Mutational analysis of a minibinder against a CENP-V/GFA domain-containing protein

The target was a bacterial CENP-V/GFA domain-containing protein.

Target sequence: MAQEVTGHCLCGAVHYRVADNLGIFQYCHCSRCRRFTGSAHAANLFVLRDNFFWVAGEENMREYSPPDTKYFRTAFCAVCGSSLPWLSKNGKVMVVPAGTLDEHPGVEPSQNVFCGSRATWYKAAADLPEYDTLPPKT

Starting binder sequence: NRNHKRAMKLFEEIEEEELKEMPKKERKYAKKVFKEMRKHLKKSAALLRLFIVLYVQMDPKEALFEFYDEYIKQ

Modelled complex:
């Protein structure tokens, strides 16, 4: 039985829902993903287009494809800049930035790809101290 | 399982679409490639996921033949 999940951008102008996914959830460390997210890596959930639905605010979605690439796409909210799902060039798969999901998608990240392009400052989260909120005063 | 079945269905749609768009002289080889890929991808969820990721992120024809040459062809 499919678990439907929803997601939205930071400002809430754009909402979407996912009826099911492909069981593919991965971290991508390539330089384009790092630059688009401003982070160590993207967190990409793969969803068939037929299982993805914009719910509200699609008119606020913007896409960007660098002119020197054939396949790379990005999408974001024009109001707040949040990463948003984007449709693969072949038109069959939505790539969902998992940080915008409202619920657990029923799969966990299973691999790191393009680690040869990893940020020079990268340090795995498991290697850092964890605090429930802020660290204690020192 | 269910996610593997869905991903295999996507692979079959990719096969149909790519064969339709290829010049006739390339179709015979591509049919052999897809047939051999299907055998391996049915058995390995990891290979199937890798193919879909490459197919989404690369030119479709390059993804197909580079994946075949690297991971399937012996």
């Amino acid at each position: 039985m499919a678990q439907e999940v929803t997601g939205h951008c930071l400002c809430g102008a754009v909402h979407y829902r996912v009826a099911d996914n492909l069981g593919i959830f991965q971290y991508c460390h390539c330089s384009r993903c790092r630059r688009f997210t401003g982070s160590a890596h993207a967190a990409n959930l793969f969803v068939l287009r037929d299982n993805f639905f914009w719910v509200a605010g699609e008119e606020n979605m913007r896409e960007y494809s660098p002119p020197d690439t054939k396949y790379f796409r990005t999408a974001f909210c024009a109001v707040c800049g949040s990463s948003l799902p984007w449709l693969s060039k072949n038109g069959k798969v939505m790539v969902v930035p998992a940080g915008t999901l409202d619920e657990h998608p029923g799969v966990e990240p299973s691999q790191n790809v393009f680690c040869g392009s990893r940020a020079t400052w990268y340090k795995a989260a498991a290697d850092l101290p964890e605090y429930d909120t802020l660290p204690p005063k020192t | 399982n269910r996610n593997h079945k869905r991903a295999m269905k996507l692979f079959e749609e990719i096969e149909e679409e790519e064969l339709k768009e290829m010049p006739k002289k390339e179709r015979k080889y591509a049919k052999k490639v897809f047939k051999e890929m299907r055998k391996h991808l049915k058995k390995s969820a990891a290979l199937l996921r890798l193919f879909i990721v490459l197919y989404v992120q690369m030119d479709p024809k390059e993804a197909l033949f580079e994946f075949y040459d690297e991971y399937i062809k012996q």

All structures and effects on binding reported here were computed, and none was measured experimentally.

1. M58L+E62Q was predicted to leave binding essentially unchanged, and the starting design remained the reference. Binder loop residue 58 only grazed target Tyr71 as either methionine or leucine. In helix 4, Gln62 lost the faint contact of Glu62 with target Lys70.

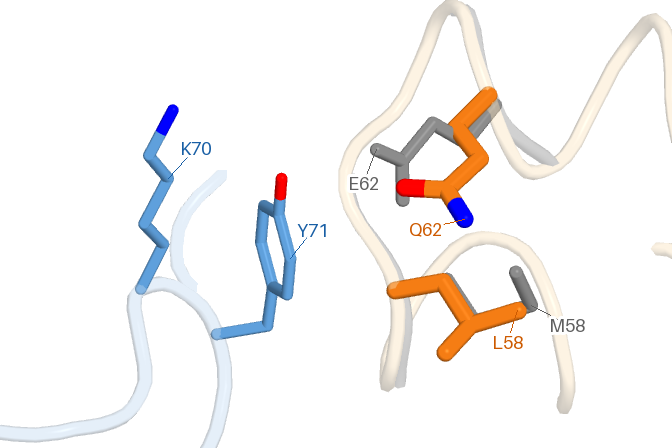
M58L+E62Q near target Lys70 and Tyr71, with old side chains gray, new ones orange and target residues blue. Throughout, dashed lines are the polar contacts of just the one model drawn; a bond that most other predictions lack is treated as absent in the text.

2. E17I+Y55L made no appreciable difference to predicted binding and was set aside. Ile17 in helix 1 gave up a salt bridge to target Lys92, and Leu55 in helix 3 kept little of the tyrosine's packing against target Asn90. Binder Gln57 gained contact with target Phe114, possibly offsetting these losses.

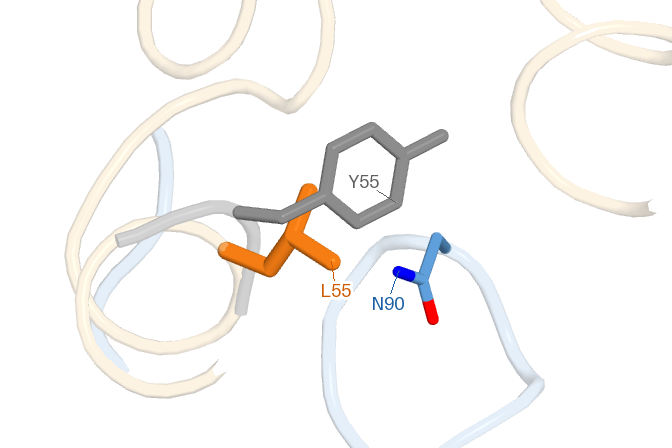
Y55L beside target Asn90.

3. R2W+R6N was also predicted to be neutral and was not kept. Both arginines, near the binder's N-terminus, had formed salt bridges with target Asp20. Trp2 instead lay against target Ile24 and Asn6 against Leu48, suggesting that packing could substitute for those charge pairs.

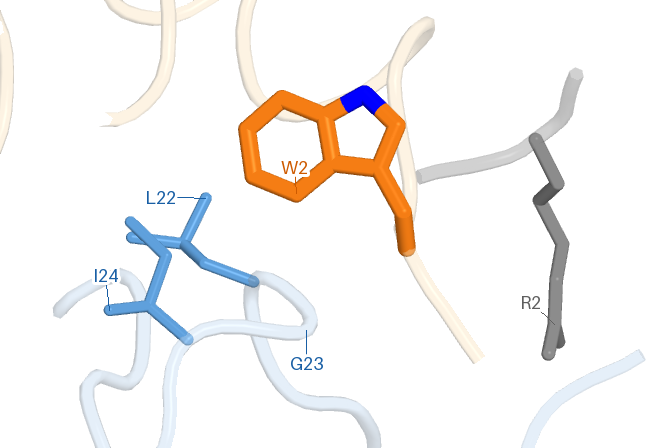
R2W with target Leu22, Gly23 and Ile24, the old binder superposed on the new pose.

4. With L10F+M58Q, predicted binding again held level, and the reference stood. Phe10 in helix 1 retained the leucine's contacts with target Leu48 and Lys92 and also reached Val93, without evident benefit. Gln58 remained at the fringe of target Tyr71.

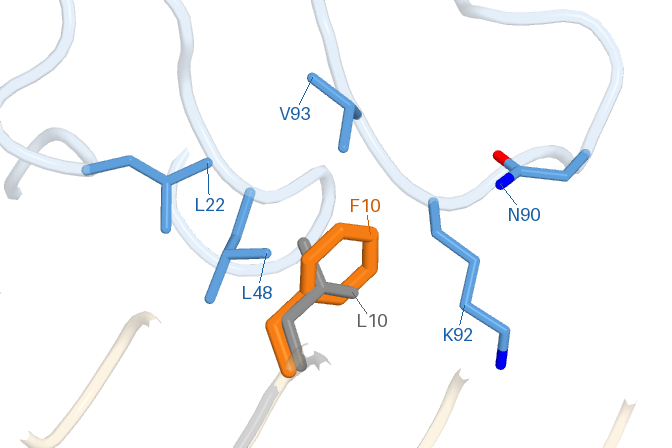
L10F among target Leu48, Lys92 and Val93.

5. V53A+F65Y was predicted to improve binding, and this candidate became the reference. In helix 3, Ala53 stayed against target Phe46 but no longer reached Gln26, while binder Leu54 gained packing on target Phe114. Residue 65 in helix 4 made no persistent contact in either form. The smaller side chain may have let helix 3 settle differently, although neither mutation was tested alone.

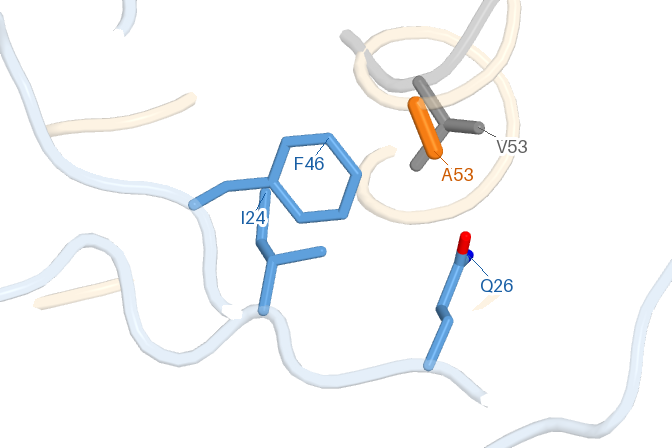
V53A facing target Ile24, Gln26 and Phe46.

6. A7Y+L10K was predicted to impair binding severely and was discarded. In helix 1, Ala7 had lightly touched target Leu22, and Leu10 had rested on Lys92 and Val93. The candidate could not be placed reliably on the target, so its contacts were unknown. Crowding by the tyrosine or repulsion between Lys10 and target Lys92 was plausible.

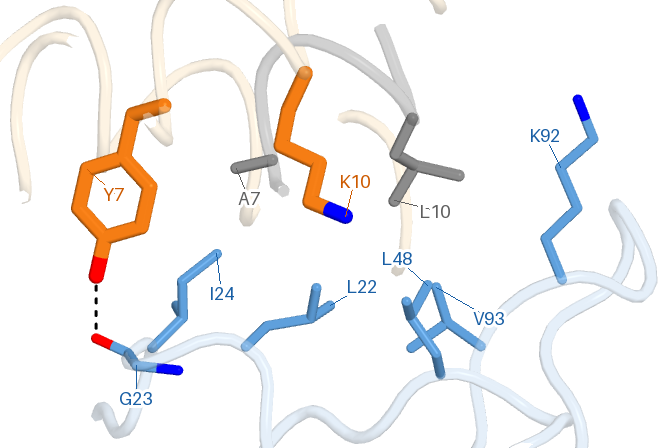
A7Y+L10K with target Leu22, Lys92 and Val93.

7. A46L+R49F, both in helix 3, was predicted to improve binding and was carried forward as the reference. Phe49 traded the arginine's hydrogen bond with target Ser110 for packing across Leu22 as well as Ile24, a nonpolar patch suited to an aromatic ring. Leu46 only brushed target Ile24, and the backbone hydrogen bond from Ala46 to target Gln111 disappeared. Binder Arg2 and Arg6 lost their salt bridges to target Asp20, while binder Asn3 gained hydrogen bonds to Asp20 and Asn51 and packing on Leu48.

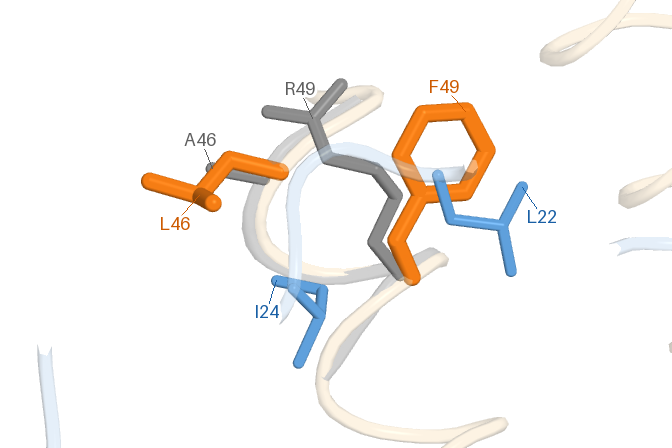
A46L+R49F at target Leu22 and Ile24, the old binder superposed on the new pose.

8. F49W+A53Q was predicted to impair binding sharply and was dropped. It enlarged the helix 3 residues that had rested on target Leu22 and Ile24 (Phe49) and on Phe46 (Ala53). No trustworthy pose emerged, so steric crowding or a polar amide against the target's aromatic ring could only be suspected.

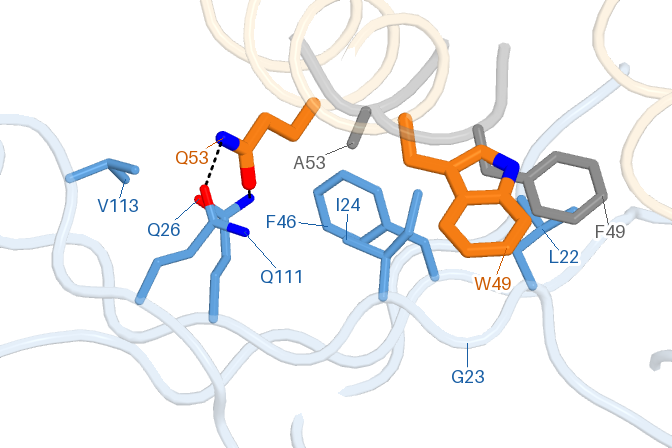
F49W+A53Q with target Leu22, Ile24, Gln26 and Phe46.

9. For N3S+A7Q, in helix 1, a large impairment of binding was predicted, and the reference was retained. Ser3 lacked the asparagine's hydrogen bonds to target Asp20 and Asn51. Gln7 bonded to the backbone of target Leu22 and packed on Ile24, but the binder shifted, separating its Phe49 from Leu22, Leu50 from Ile24 and Glu13 from Lys92. The new contacts, including a restored salt bridge from binder Arg6 to Asp20, apparently did not compensate.

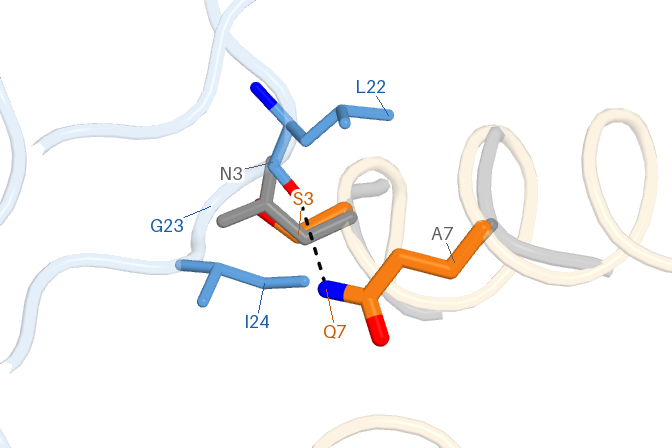
N3S+A7Q near target Leu22, Gly23 and Ile24, the old binder superposed on the new pose.

10. R2A+A53V was predicted to impair binding markedly and was not adopted. Residue 2 had no lasting target contact before or after. Val53 regained target Gln26 alongside Phe46, but binder Asn3 lost its hold on target Asp20, Leu48 and Asn51. That loss may have been responsible, though it could not be assigned to either mutation.

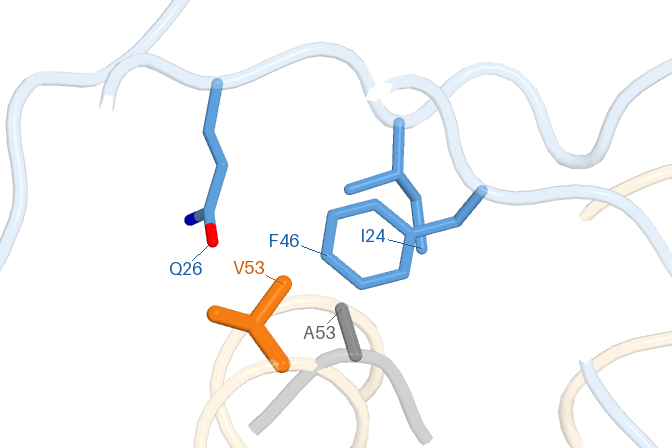
A53V against target Ile24, Gln26 and Phe46.

11. L10I+L54Q was predicted to improve binding and gave the next reference. Ile10 packed on target Lys92 as the leucine had, while Gln54 in helix 3 gave up a marginal contact with target Phe114. These small differences did not explain the gain.

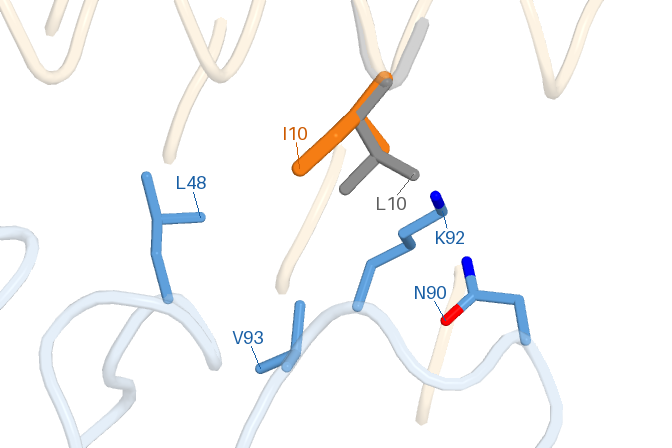
L10I beside target Leu48, Lys92 and Val93.

12. A53V+Q57M had little net effect on predicted binding and was not kept. Val53 touched target Ile24 as well as Phe46, while binder Phe49 lost Ile24. Further along helix 3, Met57 stayed on target Phe46 but exchanged the glutamine's Gln26 hydrogen bond and Phe114 packing for contact with Trp86. Valine at 53 was therefore tolerable in this setting, unlike in candidate 10.

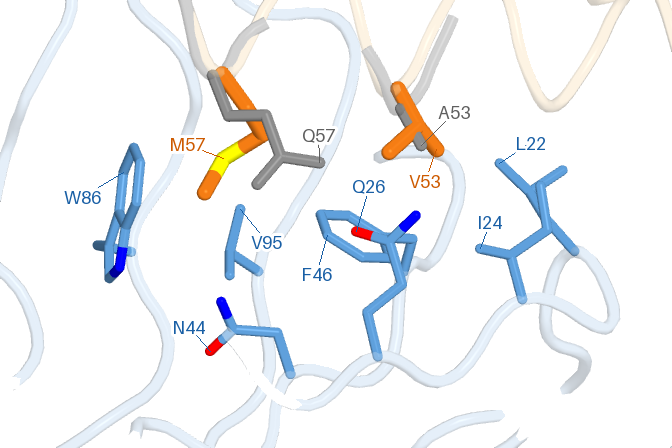
A53V+Q57M with target Ile24, Gln26, Phe46 and Trp86.

13. E13R+D59N was predicted to impair binding, so the reference stood. The charge reversal in helix 1 removed the salt bridge between Glu13 and target Lys92, and Arg13 found no stable partner. Because loop residue 59 only skimmed target Tyr71 in either form, the lost charge pair was the likelier cause.

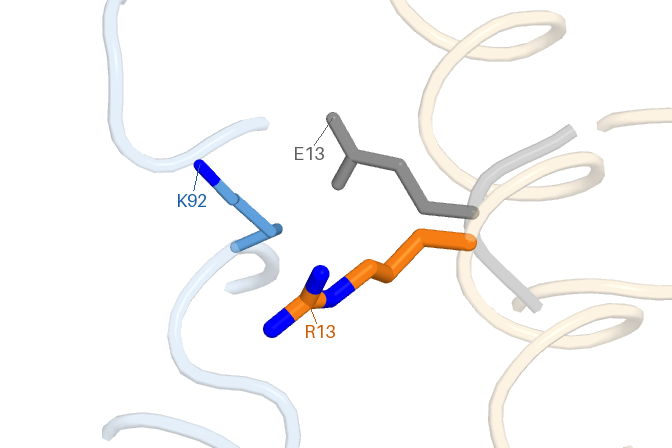
E13R opposite target Lys92.

14. N3W+F49S was predicted to impair binding strongly and was rejected. Trp3 lay on target Leu22 but abandoned the hydrogen bonds to Asp20 and Asn51 and the packing on Leu48. Ser49 bonded to the backbone of target Leu22 and still touched Ile24, yet offered far less nonpolar surface than phenylalanine. Either mutation could have been costly.

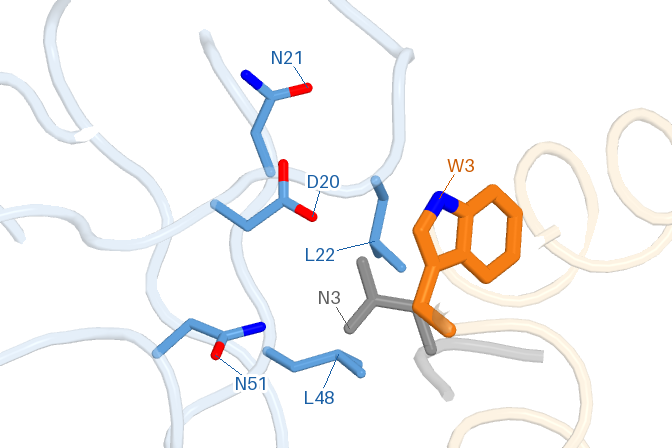
N3W near target Asp20, Leu22, Leu48 and Asn51.

15. Binding was predicted to be greatly impaired by L50G+Q57L, which was discarded. Gly50 lost most of the leucine's packing on target Ile24 and may have destabilized helix 3. Leu57 kept target Phe46 and Phe114 but could not hydrogen-bond to Gln26, and binder Arg6 lost its bond to target Asn51. Candidate 12 had tolerated losing the Gln26 bond, which cast more suspicion on the glycine.

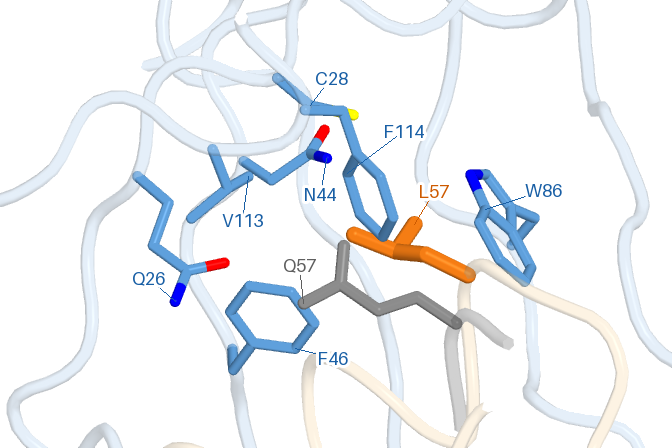
Q57L among target Gln26, Phe46, Trp86 and Phe114.

16. I10W+M58S was predicted to impair binding substantially and was not carried forward. Trp10 extended beyond target Lys92 to Asn90 and Val93, and Ser58 still contacted target Phe114, as Met58 had in the reference. The contacts gave no clear explanation, although the indole may have been too bulky or the serine too small to pack well.

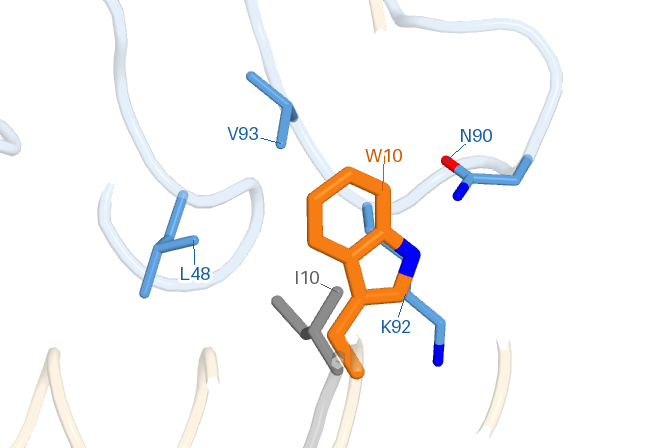
I10W against target Asn90, Lys92 and Val93.

17. I10S+E13D was predicted to impair binding and was set aside. Both helix 1 residues still touched target Lys92, and Asp13 preserved the salt bridge, but binder Val56 lost contact with target Val93. The shorter, more polar pair probably packed less effectively here.

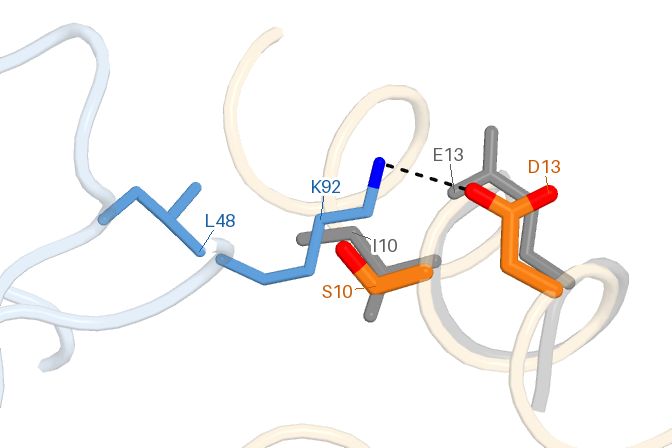
I10S+E13D with target Leu48 and Lys92.

The best design was candidate 11, which combined V53A+F65Y, A46L+R49F and L10I+L54Q. It was predicted to bind far better than the starting design, through a confidently modelled interface.

Final binder sequence: NRNHKRAMKIFEEIEEEELKEMPKKERKYAKKVFKEMRKHLKKSALLLFLFIAQYVQMDPKEALYEFYDEYIKQ

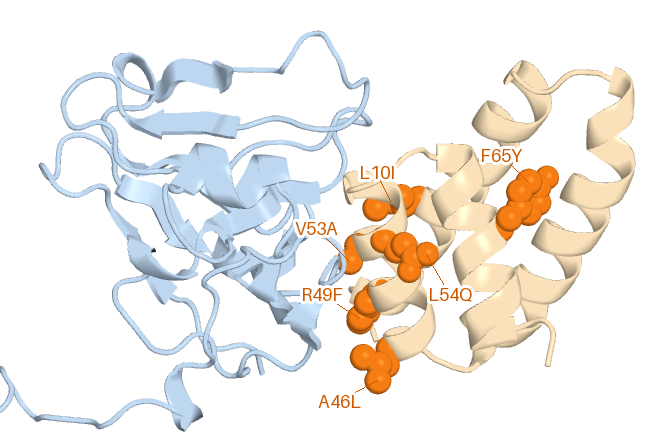
The final complex, with the target pale blue, the binder pale orange and side chains differing from the start as orange spheres.

Although every mutation was assessed in a pair, the predictions favored a largely nonpolar helix 3 face on the target's strands. This meant phenylalanine at binder position 49 over target Leu22 and Ile24, leucine at 50 on Ile24, a small residue at 53 on Phe46, and valine at 56 against Phe46, Ser88 and Val93. Binder Gln57 reached target Gln26, Phe46 and Phe114, with methionine a tolerated alternative alongside Val53, and binder Met58 also rested on Phe114.

In helix 1, the predictions favored asparagine at 3 to hydrogen-bond with target Asp20 and Asn51, supported by binder Arg6 on Leu48 and Asn51. Target Lys92 was best met by a medium-sized hydrophobic residue at 10 and an acidic one at 13. Changes to avoid, judging from the pairs predicted to impair binding, were replacing Asn3, enlarging Ala7, placing lysine, tryptophan or serine at 10, reversing the charge at 13, putting tryptophan or serine at 49, and introducing glycine at 50 or glutamine at 53.